Engineer: A tryptophan on a helix marks this site on our target, bacterial holo-[acyl-carrier-protein] synthase. The binder is a nanobody, numbered sequentially rather than by an antibody scheme.

Target: MIYGVGIDLVKIERMKDVVDRWGRKFLERVFTKNEISYCYEKKNPYFSLAVRFAAKEALIKAIGSEVSVSLTDIEVINAANGRPVIKTAGRLEKFFEEKKIKQTALSLSHEKEYGIACIVLEK

Starting nanobody: QLQLVESGGGLVQAGGSLRLSCTASGSTWVMGWFRQGPGKEREFVAYIFIGDGSTYYADSVKGRFTISRDNAKNTLYLQMNSLKSEDTAVYYCAALPKTGVQLYEVWGKGTRVTVSS

Predicted starting complex, target first:
């Protein structure tokens, strides 16, 4: 049974502008240490940052406004096969247990100007 | 659409104080002050995260300026003490909407602060 679906589109240049203007403390408020490390290993970190931000926003859309979520409680990690997956923490982890959300499916893509994420939550 | 309206600018003598205000028309998750002095680029002054109240300041204003927020009034403040001529600038309020709608920054029109010697 599908609990929720979320999609989000993020302009990569806007991600760059916000990170540059608001600085490292903003970056650390949005992304986990592991996500920052992974993204900044890339030649252009803003592609990877944008799709991860899109994933976090897509998850929030999929669960609605019933729970207050810190963006760092949502972590995009790479599974052993290289596939991106969501890891939850804090209040969000408890919310998933309460609603019996058992599976997440995540897809990420980017092209030139935009990054996109789609997430499906299954009970 | 989120709108920001600044107020509280004016003429003040060096060593004096001013308090700037910025009222937001909607929910935000980070708000801050930036300034642009004569012939200079816009620079960071201070910002605050709305959720936990964490604050950050430019080195040039630490100890003299205090950023704060009144959640009930949805209003951001900048208390500026021990003002110097170098603080003369147009001060802009900026914010990111709470939903993080494509990281769209919102800016006020600015309020002018002039510090005379």

How do they meet?

Analyst: Structures and outcomes here are computed, not measured, with each replacement's effect inferred from how the predicted interface rates. That tryptophan, target W22, is surrounded by binder V30, F34, Y47, A94 and E105. Binder L96 and L103 cover a hydrophobic patch of target M15, V18, F26 and F53, while binder D52 and E105 form salt bridges with target R29 and R21, respectively.

Engineer: What do F49Y and A94V do to the nanobody?

Analyst: They bring a large predicted loss. Y49 trades packing against target F26 for a hydrogen bond to its backbone, and V94 still meets target W22. Binder D52 loses its salt bridge and F34 its contact with W22, so these small additions may unsettle their neighbours.

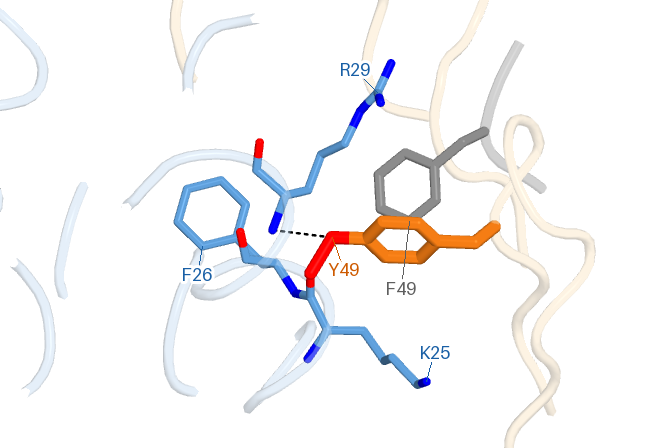
F49Y, with the old side chain gray, the new one orange, and target K25, F26 and R29 blue. Here and below, any dashes link polar atoms that lie close in one sampled model; the text follows the consensus of the predictions, so the two can differ.

Engineer: And Y47D with L103F?

Analyst: This mutant ranks far worse than the start, and it cannot be placed reliably. Aspartate removes the ring lying against target W22, while phenylalanine adds bulk near target M15 and V18. Either could be responsible.

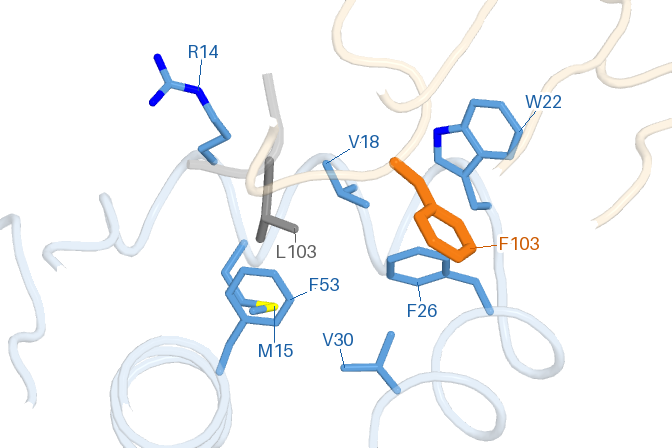
L103F overlaid on the earlier pose, near target M15, V18, F26 and F53.

Engineer: What about L96I and Q102G?

Analyst: Predicted binding is improved, making this the running best. I96 keeps target F26 and exchanges V18 for W22. Q102 has no stable partner to lose, and with glycine there, binder G100 makes a backbone hydrogen bond to target E57. A more flexible loop may settle better, though the replacements' effects cannot be separated.

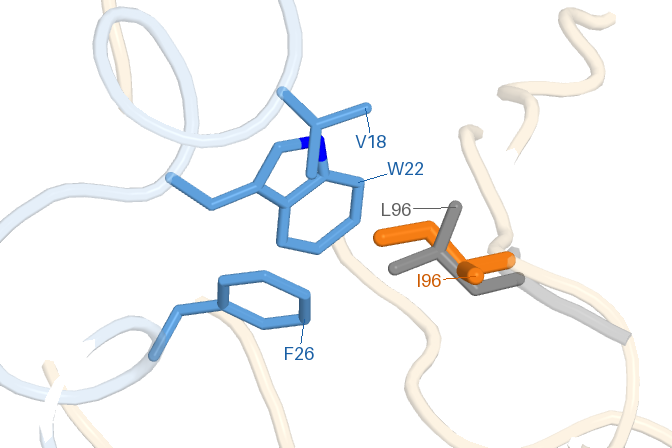
L96I beside target V18, W22 and F26.

Engineer: How do V30S and L103W fare?

Analyst: Predicted binding is essentially unchanged, so neither is kept. S30 still meets target W22 and F26. W103 reaches further than leucine, to target V10, F26 and V30, but binder W29 loses those last two. The larger ring may simply redistribute the packing.

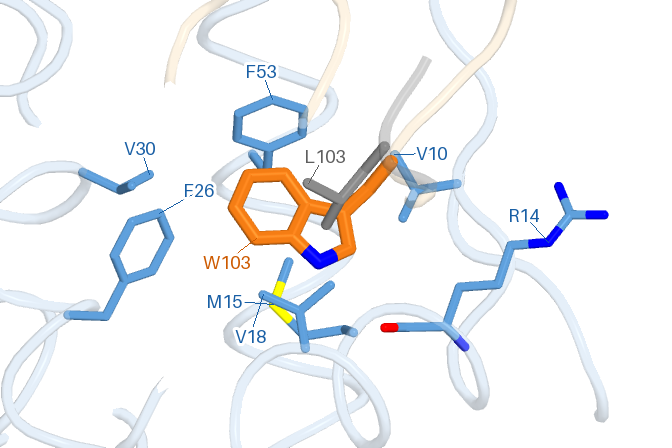
L103W among target V10, M15, V18, F26, V30 and F53.

Engineer: Suppose we take V30I with G32W?

Analyst: The pair is expected to hurt badly, and no dependable pose emerges. In the running best, binder V30 rests on target W22 and F26, and G32 just grazes W22. There is probably little room for added bulk.

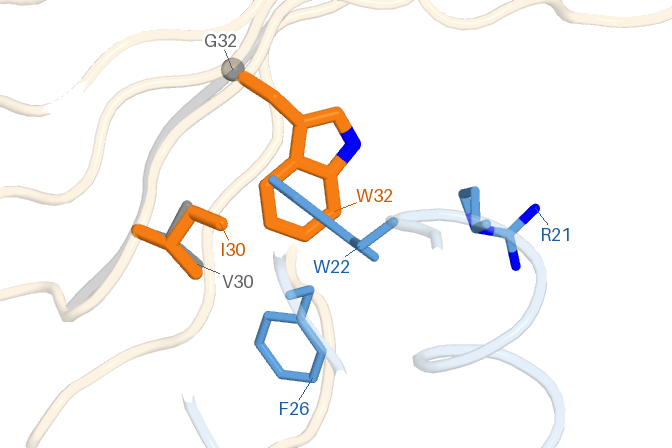
V30I and G32W overlaid on the earlier pose, with target R21, W22 and F26.

Engineer: What comes of A95H, L103M and Y104W?

Analyst: Predicted binding is sharply reduced. The original residues lie by target W22, the hydrophobic patch and target R14, respectively. The mutant's placement is too uncertain for contacts to explain the loss.

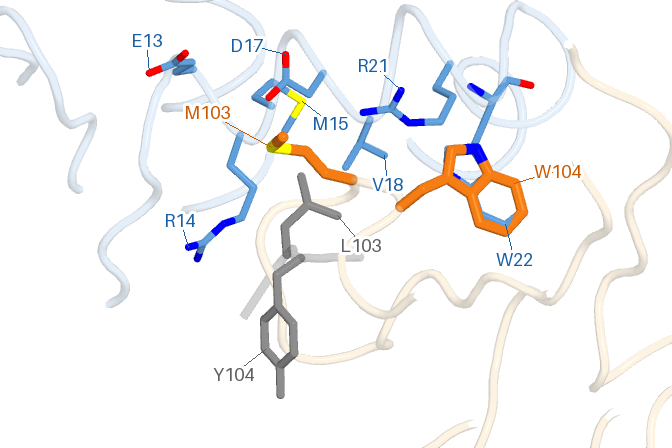
L103M and Y104W overlaid on the earlier pose, near target R14, M15, D17 and V18.

Engineer: And V101T with L103I?

Analyst: A predicted gain, and both carry forward. I103 gives up a backbone hydrogen bond to target R14 but keeps M15, V18 and F53 and adds F26. Position 101 stays peripheral, while binder G102 gains a backbone hydrogen bond to target D8. Isoleucine, branched nearer the backbone, may seat the loop better.

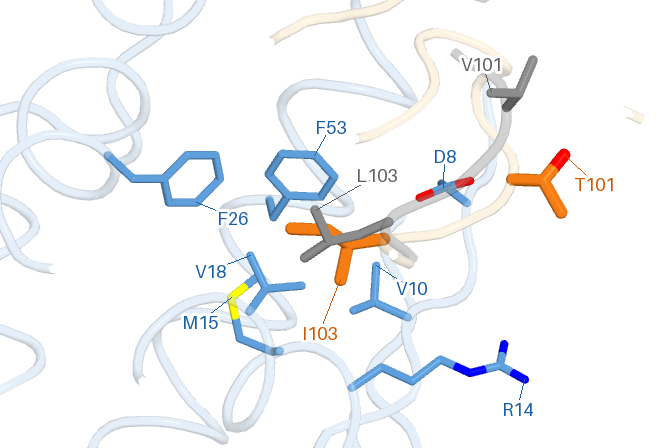
L103I and V101T with target D8, M15, V18, F26 and F53.

Engineer: How about F49W, S54G and E105D?

Analyst: This mutant ranks better and becomes the running best. W49 keeps target F26 and R29, leaves K25 and reaches L71. The shorter D105 preserves the salt bridge to target R21 and the hydrogen bond to W22, and now also lies against that ring. G54 gives up serine's hydrogen bond to target R29, a cost the new packing plausibly outweighs.

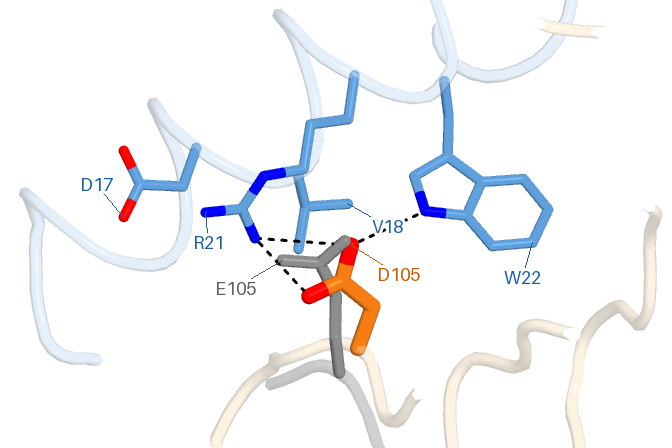
E105D beside target D17, V18, R21 and W22.

Engineer: What happens with Y47F and W49R?

Analyst: Predicted binding is greatly reduced. Without its hydroxyl, F47 cannot hydrogen-bond to the backbone of target K25 and F26. R49 finds hydrogen bonds to target T72 and the R29 backbone, but abandons F26 and L71. Binder D52 also loses its salt bridge, perhaps disturbed by the added positive charge.

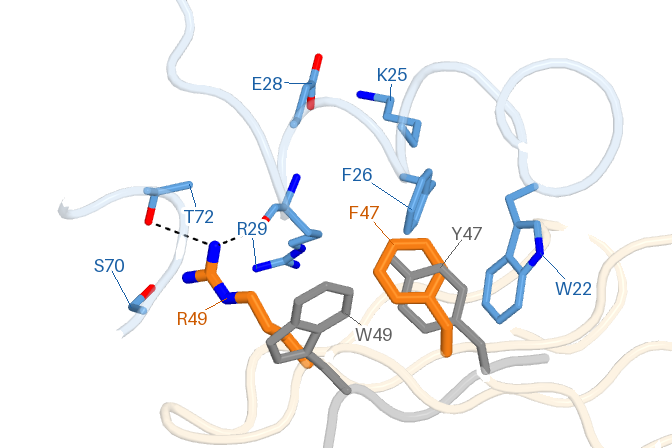
Y47F and W49R with target W22, K25, F26, R29 and T72.

Engineer: And W29I, A94L and I103D together?

Analyst: They rank far worse, with no trustworthy pose. Placing a charge against target M15, V18 and F53 is a likely cost. However, shrinking binder W29 beside target I60 and L71, or enlarging A94 against target W22, could also contribute.

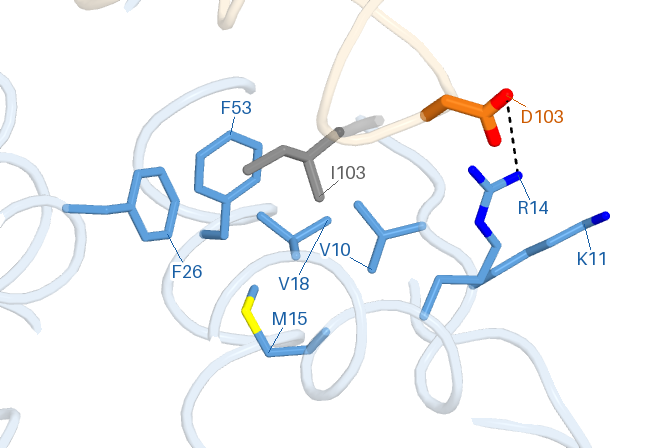
I103D near target M15, V18, F26 and F53.

Engineer: What do W49F and I103L give?

Analyst: A large predicted loss, although both restore starting residues. F49 no longer reaches target L71. L103 still covers the hydrophobic patch, but binder G102 loses its bond to target D8. Reach and shape seem to matter even among similar side chains.

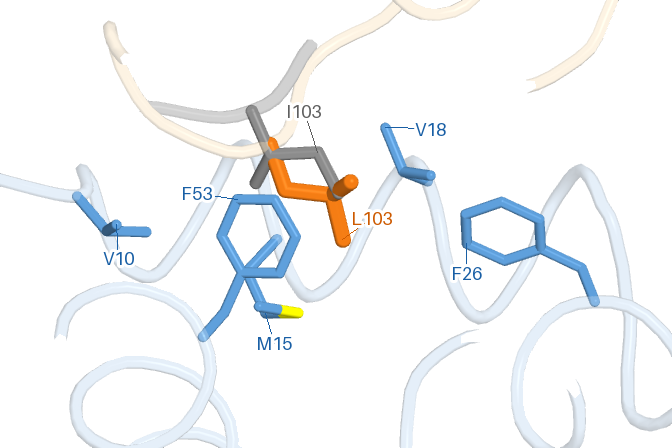
I103L among target V10, M15, V18, F26 and F53.

Engineer: Where does D52Y with I96M land?

Analyst: It ranks far worse than the running best. Y52 lies against target R29 but cannot pair with its charge. M96 retains target V18, W22 and F26, so the missing salt bridge is the more visible suspect, though methionine is not cleared.

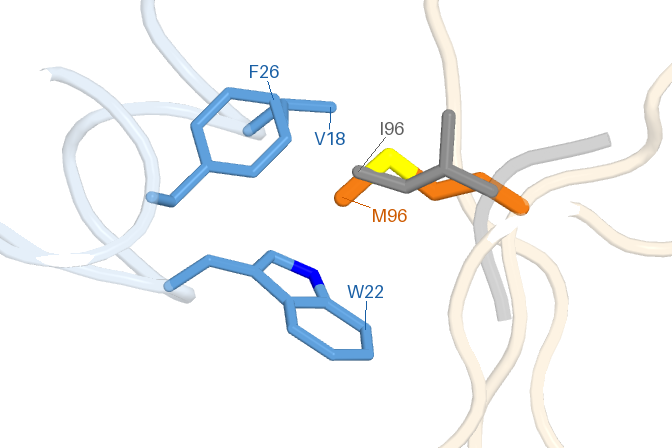
I96M beside target V18, W22 and F26.

Engineer: And V30F with G32V?

Analyst: These are expected to hurt greatly. F30 adds target R29 to its contacts and V32 presses more closely on W22, while binder I96 loses target V18. Along with V30I and G32W, this suggests crowding around W22.

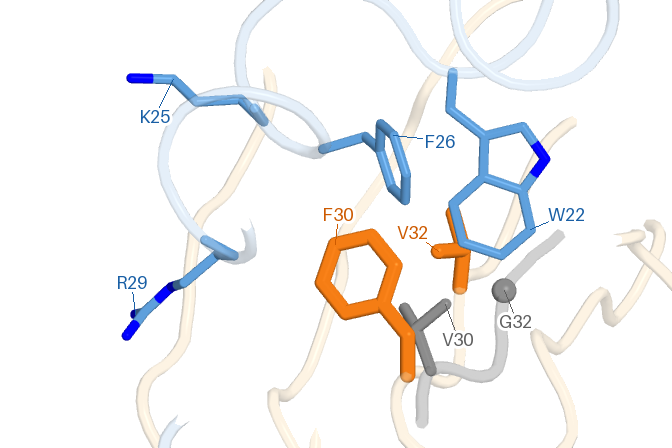
V30F and G32V with target W22, K25, F26 and R29.

Engineer: What about W49M and A95L?

Analyst: Predicted binding is reduced. M49 holds target F26 and R29 but misses L71, and L95, like alanine, only skims W22. Binder Y47 also loses its bond to the target F26 backbone. A flexible chain may substitute poorly for tryptophan's broad ring.

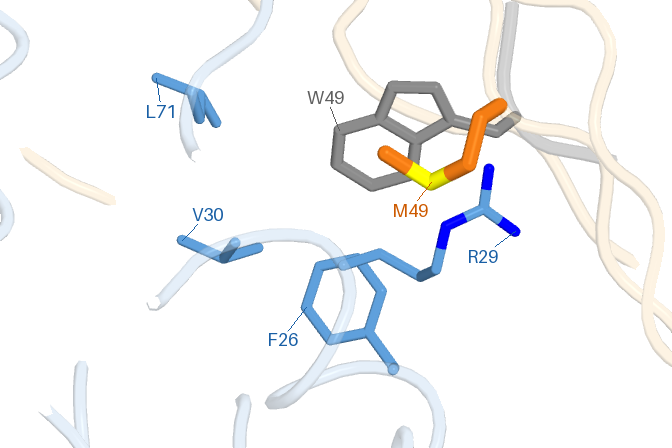
W49M near target F26, R29, V30 and L71.

Engineer: How do Y56D and G100Y compare?

Analyst: The mutant ranks about level, so the running best stands. D56 touches target K25 as tyrosine does. Y100 adds packing on target E57, I60 and K61 and a backbone hydrogen bond to E57, but binder G102 loses its bond to target D8. These effects may cancel.

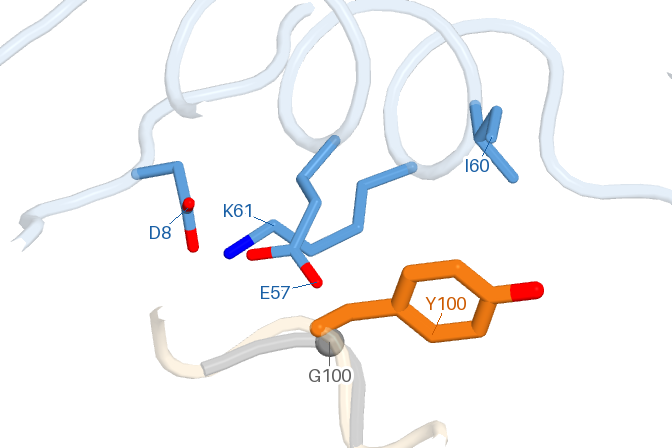
G100Y with target D8, E57, I60 and K61.

Engineer: What follows from W29I, D52V and T101R?

Analyst: A steep predicted loss. I29 lets go of target I60 and L71, V52 cannot form the salt bridge to target R29, and R101 finds no lasting partner. The bond from binder G102 to target D8 goes too, so the cost may be shared.

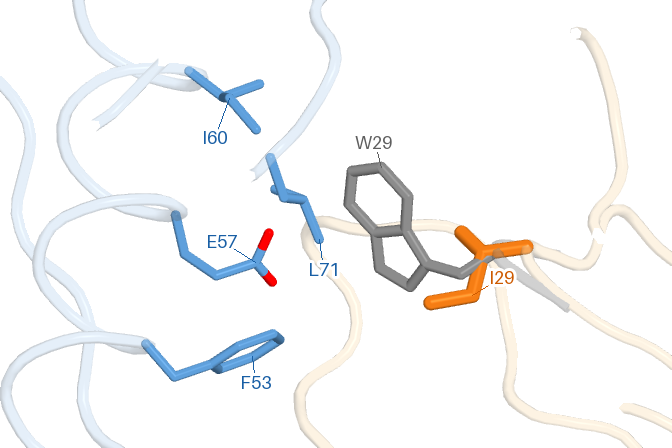
W29I near target F53, E57, I60 and L71.

Engineer: And W49L with G102A?

Analyst: That pair ranks far worse. L49 retains only target R29, losing F26 and L71. A102 brushes target L9, R14 and F53 but lacks the backbone bond to D8, possibly because its methyl group shifts the loop.

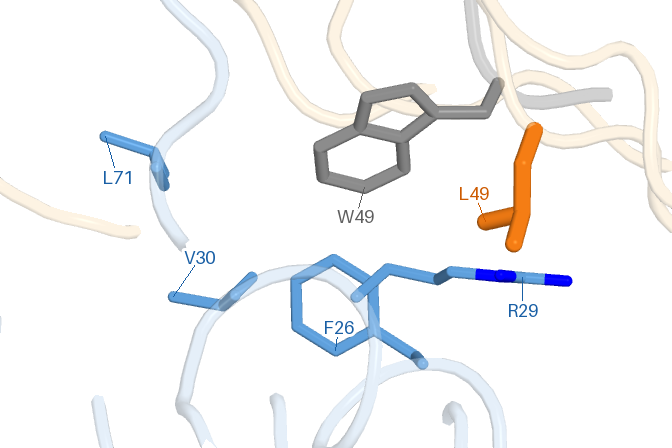
W49L near target F26, R29, V30 and L71.

Engineer: Which design is best overall?

Analyst: The one carrying F49W, S54G, L96I, V101T, Q102G, L103I and E105D. It ranks far better than the start, and its interface is predicted with confidence.

Its sequence: QLQLVESGGGLVQAGGSLRLSCTASGSTWVMGWFRQGPGKEREFVAYIWIGDGGTYYADSVKGRFTISRDNAKNTLYLQMNSLKSEDTAVYYCAAIPKTGTGIYDVWGKGTRVTVSS

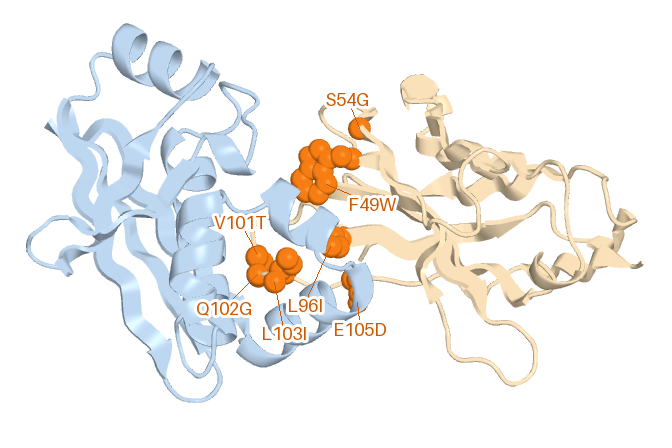
The whole final complex, with the target pale blue, the binder pale orange, and side chains that differ from the start as orange spheres.

Engineer: So what does this target want from a binder?

Analyst: The predictions favor a close hydrophobic fit around target W22 and F26, flanked by acids. On the binder, that means compact V30, G32 and A94, aromatic F34, and Y47 with its hydroxyl reaching the target backbone. Isoleucines at 96 and 103 suit the patch around target V18. Binder W49 spans target F26, R29 and L71, while binder W29 covers target I60 and L71. Aspartates at 52 and 105 pair with target R29 and R21, and the backbone at binder G100 and G102 bonds to target K61 and D8.

They disfavor mutants that crowd target W22, shrink either of those binder tryptophans, remove the acid at 52 or put a charge at 103. Extra contacts alone need not bring a predicted gain. Since every mutant combines replacements, these preferences for individual positions remain inferences.